The target is a bacterial regulatory protein of the ArsR family.

Target sequence: MPYYLFHGTSHYFIIYLINLMLNNENMDRFAALAEPNRRRMIEIIAAQGEIAASDISNQFDISPSAVSQHLKVLREAELVKMEKRAQQRIYSINPQGVDEMWEWLSQMRKFWNERFDALDALLLTEHNTPKGNNDEHNTN

Starting binder sequence: SRYTPKERRERRLAAMRAFLRKMDPDASPELVEAVAELLVGVSMIGEDGEVDPIEAIFDHVAGLVKFLELP

Folding the sequences together gives this model.
């Protein structure tokens, strides 16, 4: 079981927040893109539309077998697609996987931005509204 | 609204750090900071001008994955 799904630790609430933000499918996609070479492979594939595995590999100094393993991780996370054409493996973006990850990010942005905006509004109201009596002279 | 984006970011980070420390008092400062940076970064996507918010989010996720594997 991944650490961030672990129960009974001193980090239980933080792990709960992480699970709330990252579901299983999106966790796989974020984990796939946590590695910088894979992020660069995504950028190359997106810019080209379609690109052969050998042409991707030529742009990296790691071995072709390591590139192949990275591309497999991206495909298993449903971020890219592979099609065999003759003697070549052709990679392209999987728009469904990318769109699902982007929509989740957009929902998380909306959720947290609204919570922080509400906090900002409360803090402005507290600063502008005389709340106290004489005990306000001791506040930091 | 009357704060600049930089000031709003700092206020959100301060609020989230305080909240996370209260909810998980034994959490390391590094874990608290990584989670606060992720949540605030996600909340402010599109507010920092020419910064690529997608790259920043993946850097925060990479940091979190590393911390979660350490404990």
């Amino acid at each position: 079981m991944p650490y961030y799904l672990f129960h009974g630790t001193s980090h239980y609430f933080i792990i709960y927040l992480i699970n709330l933000m990252l579901n299983n499918e999106n966790m796989d996609r974020f984990a796939a893109l946590a590695e910088p070479n894979r992020r660069r492979m995504i950028e190359i594939i997106a810019a080209q539309g379609e690109i052969a595995a050998s042409d991707i590999s030529n742009q990296f100094d790691i071995s072709p077998s390591a590139v192949s393993q990275h591309l497999k991780v991206l495909r298993e996370a449903e971020l890219v697609k592979m099609e065999k054409r003759a003697q070549q493996r052709i990679y392209s973006i999987n728009p469904q996987g990318v769109d699902e990850m982007w929509e989740w990010l957009s929902q998380m942005r909306k959720f947290w931005n609204e919570r922080f905006d509400a906090l900002d509004a409360l803090l402005l109201t507290e600063h502008n509204t005389p709340k106290g009596n004489n005990d306000e002279h001791n506040t930091n | 609204s009357r704060y600049t984006p930089k000031e709003r970011r700092e206020r959100r980070l301060a609020a989230m750090r305080a909240f996370l420390r209260k909810m998980d008092p034994d959490a390391s400062p590094e874990l608290v900071e990584a989670v606060a940076e992720l949540l605030v970064g996600v909340s402010m996507i599109g507010e920092d001008g020419e910064v690529d918010p997608i790259e920043a989010i993946f850097d925060h996720v990479a940091g979190l994955v590393k911390f979660l594997e350490l404990p």

Every structure here is predicted, and every binding outcome is inferred from those structures rather than measured.

The first candidate carries D24N and I57P, and it ranks far lower than the starting binder. Binder Asp24, in a loop, rests against target His11, Phe13 and Ile14 and hydrogen-bonds to the backbone of the latter two. Binder Ile57, in helix 3, only grazes target Leu105. The variant has no reliable bound model. Asparagine may accept those bonds less well, and proline may break the helix, but their effects cannot be separated.

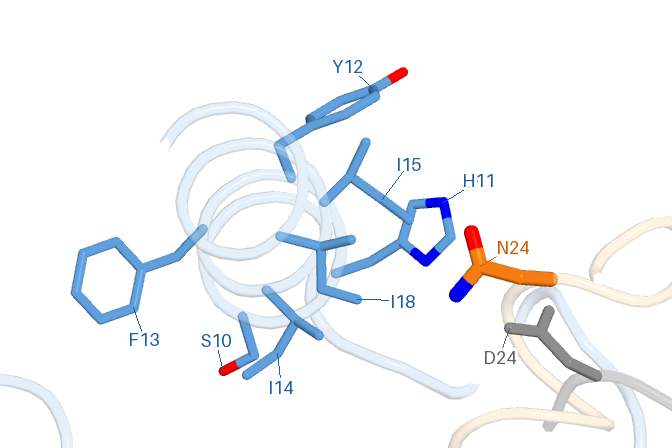
D24N near target His11, Phe13 and Ile14, with the old side chain gray, the new one orange and target residues blue. Only one of the repeated predictions is pictured each time, with dashes for its possible hydrogen bonds; a bond that most other predictions lack is treated as absent in the text.

With I45E and E47Y, both in the binder loop after helix 2, predicted binding is much weaker. Ile45 originally lies against target Arg109 and forms a backbone hydrogen bond with it, while Glu47 brushes target Arg109 and Asn113. The new complex is too uncertain to interpret, though losing a nonpolar side chain at 45 is one possible cost.

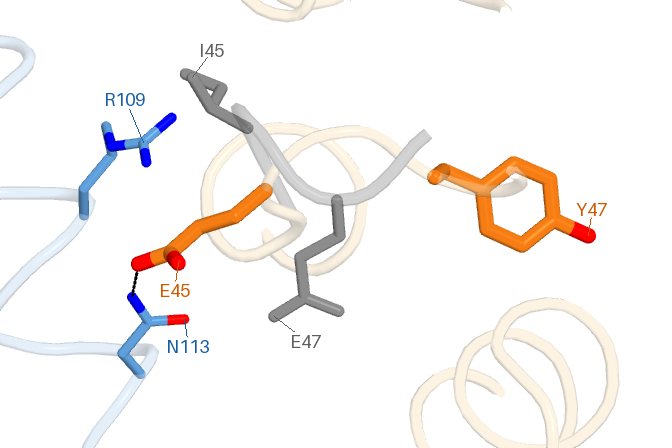
I45E and E47Y beside target Arg109 and Asn113.

The pair V40R and I57L is strongly disfavored by the calculation. Binder Val40, in helix 2, touches target Phe116, and Ile57 has only its marginal contact with target Leu105. No dependable placement emerges for this candidate. A long, charged arginine may suit the nonpolar patch poorly, although the leucine could also contribute.

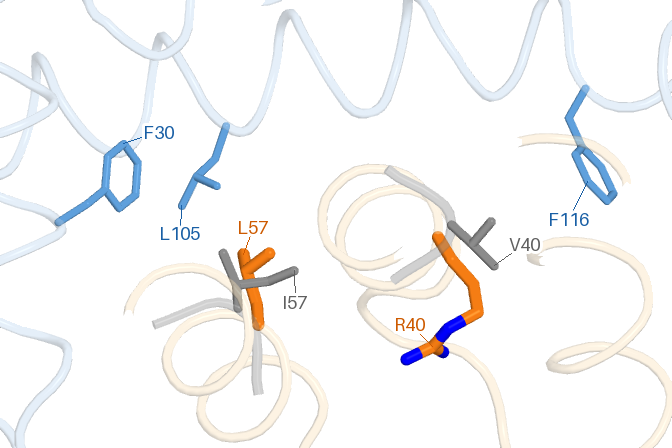
V40R and I57L with target Phe30, Leu105 and Phe116.

R12F, in binder helix 1, leaves predicted affinity about the same. Arg12 hydrogen-bonds to target Asn113, forms a salt bridge with Asp117 and leans on Phe116. Phenylalanine instead meets target Trp112 and Phe116, and the binder shifts so that its Arg8 bonds to Asn113. These gains may offset the lost interactions. The starting binder remains the running best.

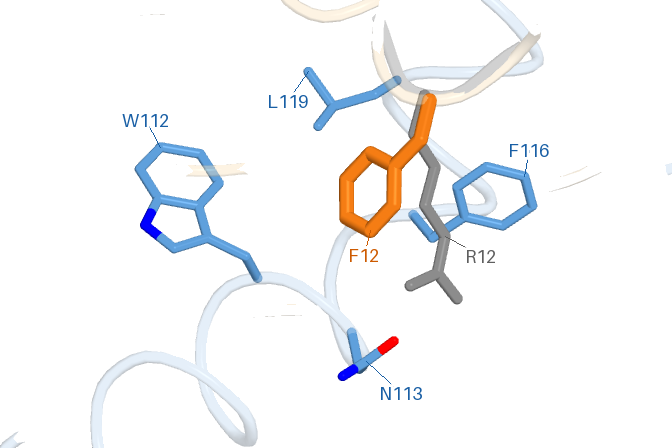
R12F near target Trp112, Asn113 and Phe116, with the old binder laid onto the new pose.

The calculation is essentially indifferent to L64V in binder helix 3. Leucine only skims target Ile18, whereas valine settles against it. Both are aliphatic, and the closer contact brings no clear predicted benefit, so the substitution is not kept.

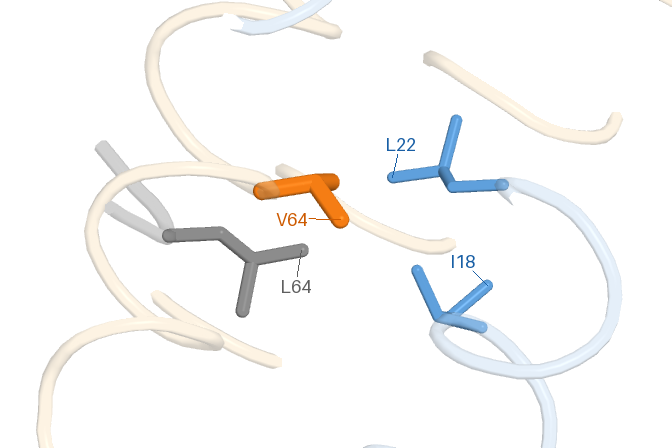
L64V beside target Ile18 and Leu22.

M16W, in binder helix 1, ranks lower than the running best. The flexible Met16 fits against target Trp112 and Phe116, while the tryptophan variant cannot be placed with confidence. A rigid double ring may be too bulky here, even with aromatic neighbors.

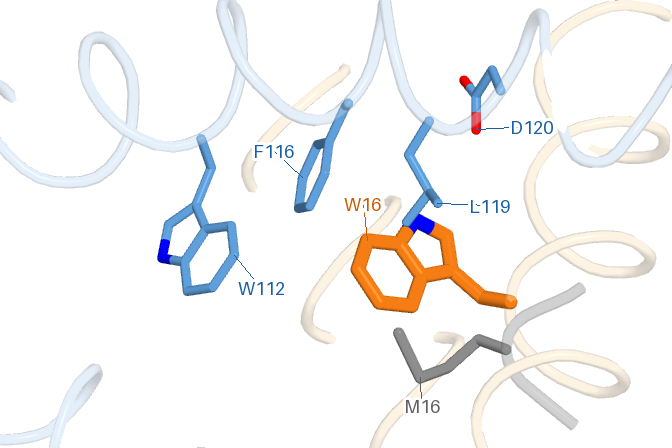
M16W near target Trp112, Phe116 and Leu119.

Combining R12E with E47L makes predicted affinity far lower. The binder's positive Arg12 becomes negative where it paired with target Asp117, and its Glu47 loses a charge near target Arg109. The resulting pose is uncertain. Since phenylalanine is tolerated at 12, repulsion from Asp117 is a likelier explanation than the missing salt bridge alone, but E47L may share the blame.

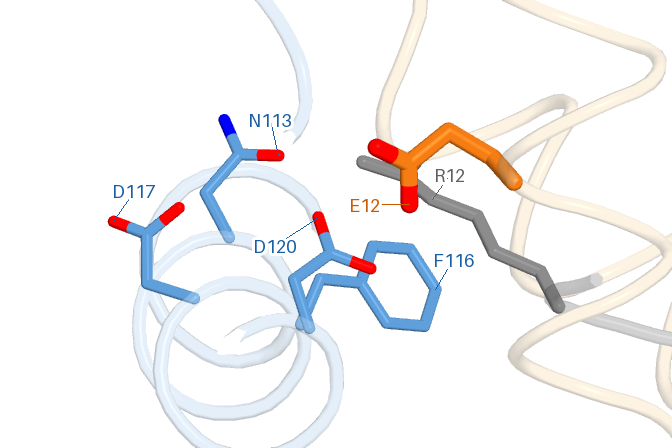
R12E with target Asn113, Phe116, Asp117 and Asp120.

For V42E, in binder helix 2, predicted binding is far weaker. Val42 nestles against target Met21, Met108 and Arg109, and the glutamate variant yields no trustworthy arrangement. Although arginine offers a potential charge partner, burying a carboxylate beside the methionines probably costs more than that pairing could return.

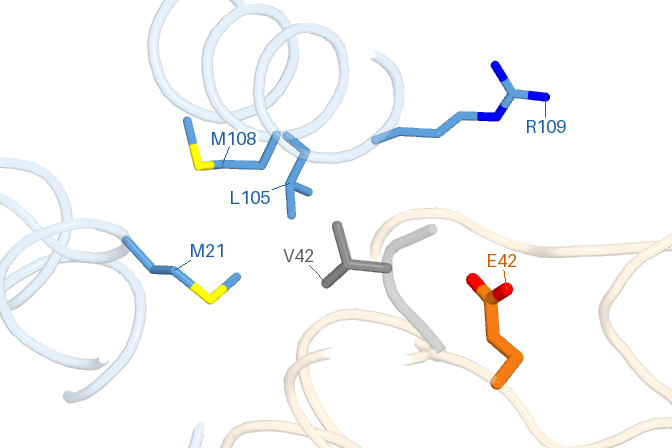
V42E among target Met21, Met108 and Arg109, with the variant laid onto the earlier design's pose.

P71L, at the binder's C terminus, ranks far higher. Proline has no consistent partner, whereas leucine reaches target Ile18. The pose also shifts: binder Leu39 gains target Phe116, and binder Val51 and Pro53 meet target Trp102. Some contacts disappear, including the hydrogen bond from binder Ile45 to target Arg109. The benefit may come from both local nonpolar contact and the wider repositioning. This candidate becomes the running best, and P71L is carried forward.

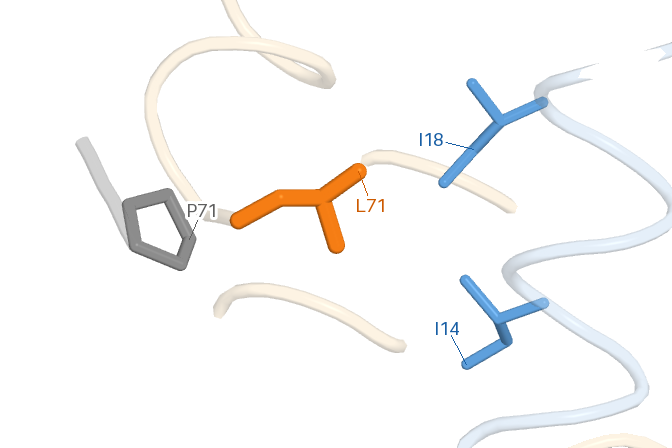
P71L near target Ile14 and Ile18, with the old binder laid onto the new pose.

Adding L39I in binder helix 2 makes no appreciable difference to predicted binding. Isoleucine touches the same target residues as leucine, namely Met21, Trp112 and Phe116. Elsewhere, binder Ile45 regains its hydrogen bond and binder Ala15 leaves target Leu119. The site appears to accept either isomer, and the running best is unchanged.

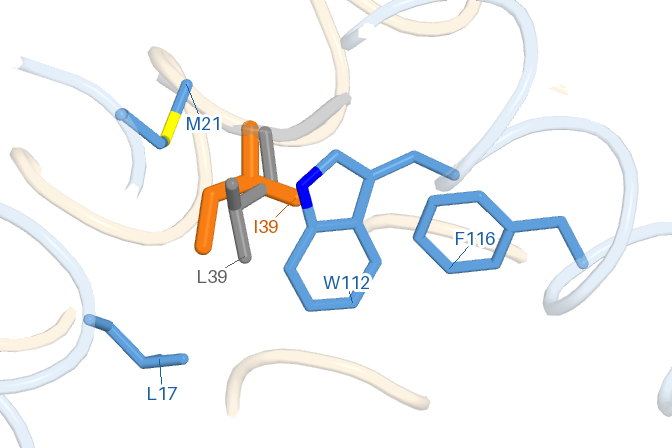
L39I among target Leu17, Met21, Trp112 and Phe116.

I54V, early in binder helix 3, is disfavored by the calculation. Ile54 sits against target Val98, but valine, shorter by a carbon, scarcely reaches Val98 or Ile42. Binder His60 also loses target Leu105. The position seems to need the reach of the longer side chain.

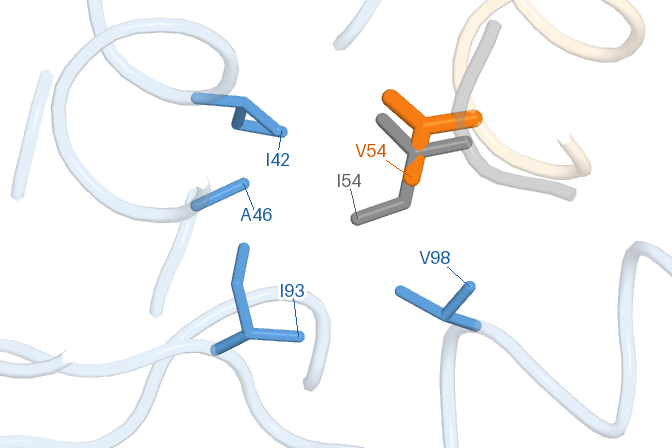
I54V near target Ile42 and Val98.

Predicted affinity is much lower with F67Y and L71F together. Binder Phe67, in helix 3, covers target Ile14 and Ile18, while tyrosine instead contacts target His11 and hydrogen-bonds to it. Binder residue 71 moves from target Ile18 to His11 and Ile15. As the pose shifts, binder Val51 and Pro53 leave target Trp102. The new hydrogen bond apparently fails to repay the lost packing, though neither substitution is tested alone.

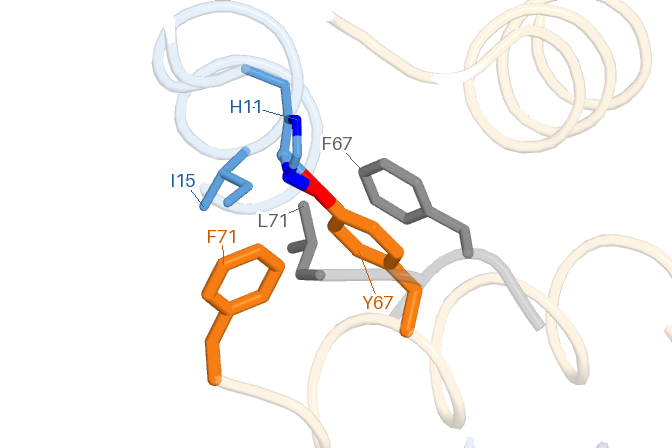
L71F and F67Y near target His11 and Ile15, with the old binder laid onto the new pose.

A candidate bearing R8H and V35Y ranks lower. In binder helix 1, histidine gives up Arg8's faint contact with target Asn113 and Asp117. In helix 2, Tyr35 presses against target Ile14, Leu17 and Ile18, where valine only grazed the first two. Binder Leu20 meanwhile trades target Phe13 for Ile14. The contacts do not clearly explain the decline.

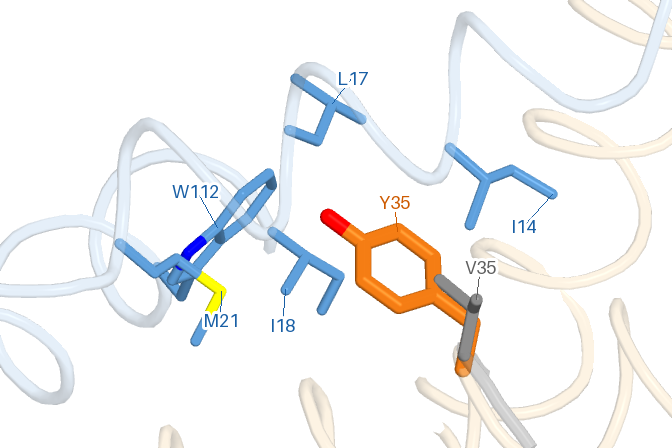
V35Y beside target Ile14, Leu17 and Ile18.

With A56L in binder helix 3, predicted binding becomes far weaker. The small Ala56 lies against target Trp102, but leucine finds no stable contact, and binder Val51 and Ile57 lose that tryptophan too. A methyl group probably lets this part of the binder approach the ring more closely than a larger side chain can.

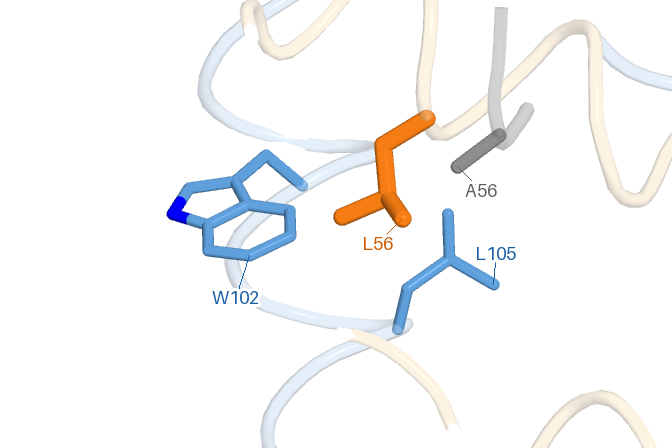
A56L with target Trp102 and Leu105.

The calculation heavily disfavors I45A combined with F67D. In the running best, binder Ile45 spans target Trp102, Leu105 and Arg109, and binder Phe67 covers target Ile14 and Ile18. The variant's binding mode is unresolved. Shortening one nonpolar side chain and making the other charged could each remove a hydrophobic anchor.

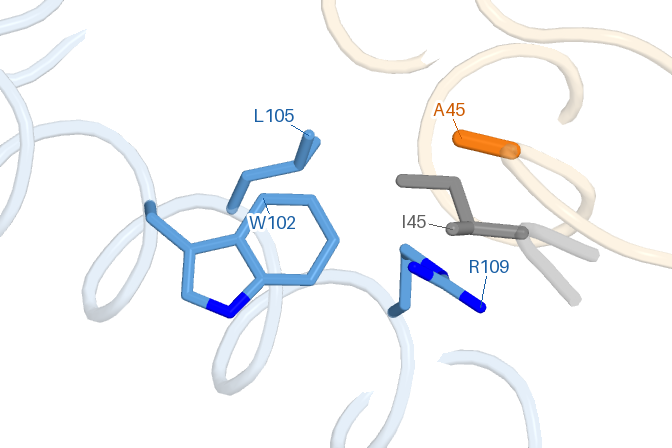
I45A near target Trp102, Leu105 and Arg109.

F19L together with L39I gives far higher predicted affinity. In binder helix 1, Leu19 contacts target Phe13, as phenylalanine did. Binder residue 39 keeps target Trp112 and Phe116 while exchanging Met21 for Leu17, and binder Val35 gains target Ile14. Because L39I alone is neutral on the same background, F19L appears to make the difference, by itself or in cooperation with Ile39. The smaller leucine may let the helices settle more snugly. Both substitutions join P71L in the new running best.

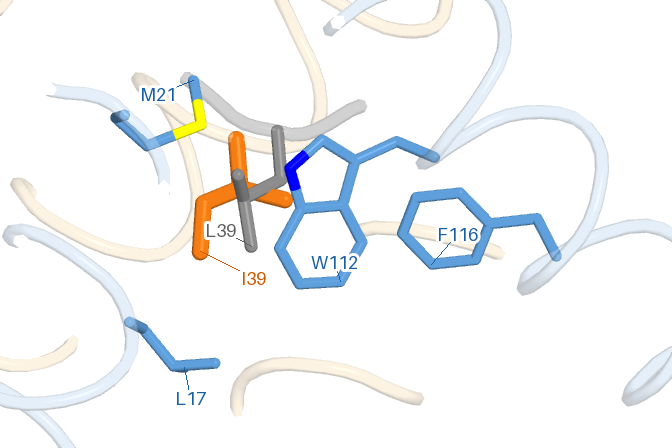
L39I with target Leu17, Met21, Trp112 and Phe116.

R2I, in the binder's N-terminal loop, ranks about level with the running best. Arginine has no lasting target contact, and isoleucine merely brushes target Leu124. The position seems too peripheral to matter much, and the substitution is not retained.

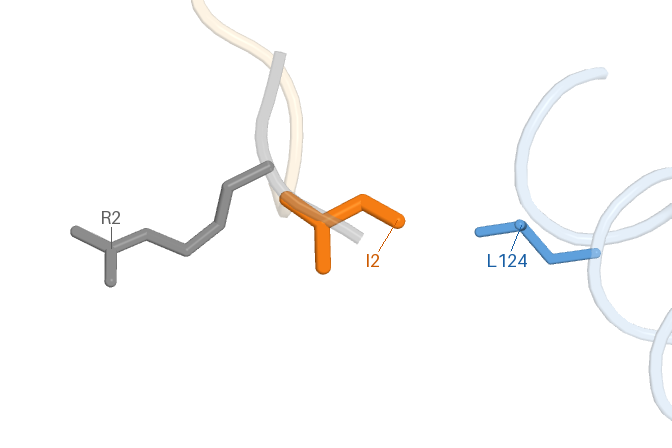
R2I near target Leu124.

When S43T is paired with L71Q, predicted binding is much weaker. Binder Ser43, in helix 2, lies against target Trp112 and Phe116, and threonine adds Asn113. Binder Leu71 by now only skims target His7, and glutamine has no regular partner. The pose shifts, separating binder Val42 from target Met21 and binder Ile45 from target Trp102. Crowding by the branched threonine or a more polar terminus could be responsible.

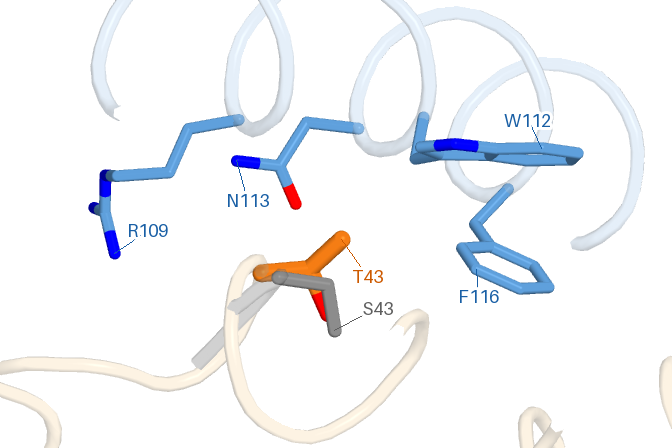
S43T beside target Trp112, Asn113 and Phe116.

The candidate with L20F and S43Y ranks far lower. In binder helix 1, Phe20 keeps leucine's contact with target Phe13 and adds Ile14, while binder Tyr43 retains serine's partners, target Trp112 and Phe116. However, binder Asp24 loses its packing and backbone hydrogen bond with target Phe13, and binder Arg12 loses its bond to target Asn113. Either larger ring may displace its neighbors.

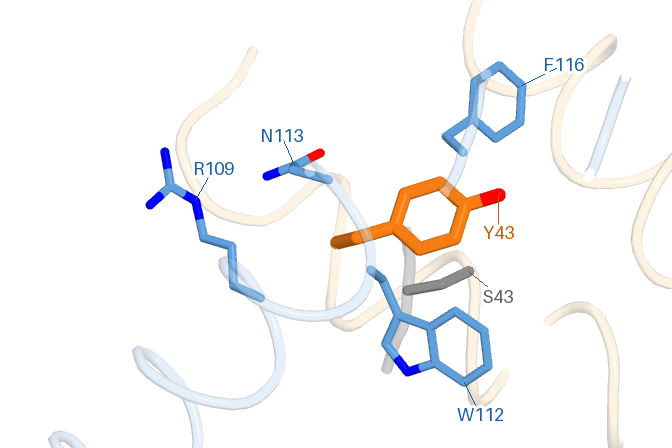
S43Y near target Arg109, Trp112, Asn113 and Phe116.

The best design overall carries F19L, L39I and P71L. It ranks far higher than the start, and its interface is predicted with confidence.

Final binder sequence: SRYTPKERRERRLAAMRALLRKMDPDASPELVEAVAELIVGVSMIGEDGEVDPIEAIFDHVAGLVKFLELL

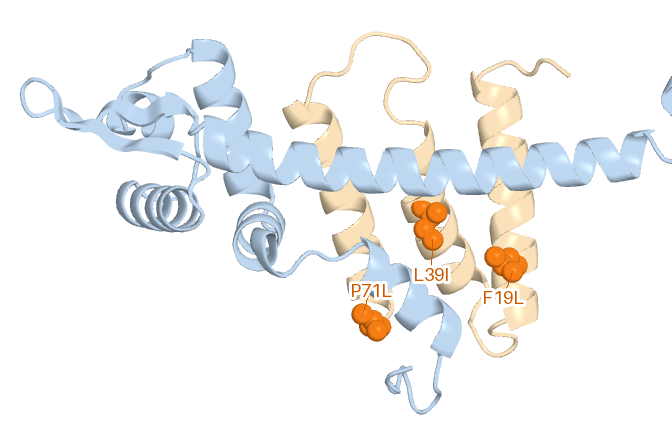
The whole final complex, with the target pale blue, the binder pale orange and the side chains of F19L, L39I and P71L as orange spheres.

Against this target, the predictions favor a broad nonpolar surface with closely matched side-chain sizes. Binder Met16, Ile39, Val40 and the small Ser43 cover the target's Trp112 and Phe116 patch, while binder Val42 meets target Met21 and Met108. Binder Leu19, Leu20 and Met23 gather at target Phe13, with leucine preferred to phenylalanine at 19 when Ile39 is present. Beside them, binder Asp24 hydrogen-bonds to the target backbone.

Around target Trp102, the favored binder has Ile45, Val51, Pro53, Ile57 and a small alanine at 56, and nearby position 54 does better with isoleucine than valine. It also keeps Phe67 against target Ile14 and Ile18. Leucine is preferred to proline at binder position 71, although its direct contact in the final model is slight. Binder Arg12 supplies a salt bridge to target Asp117, but an aromatic replacement does about as well.

The calculations argue most directly against a negative charge at binder position 42, added bulk at 16 or 56, and shortening at 54. With less certainty, because the evidence comes from paired substitutions, they also discourage an acid at 12, charges at 40, 45 or 67, larger residues at 43, and proline in the middle of helix 3.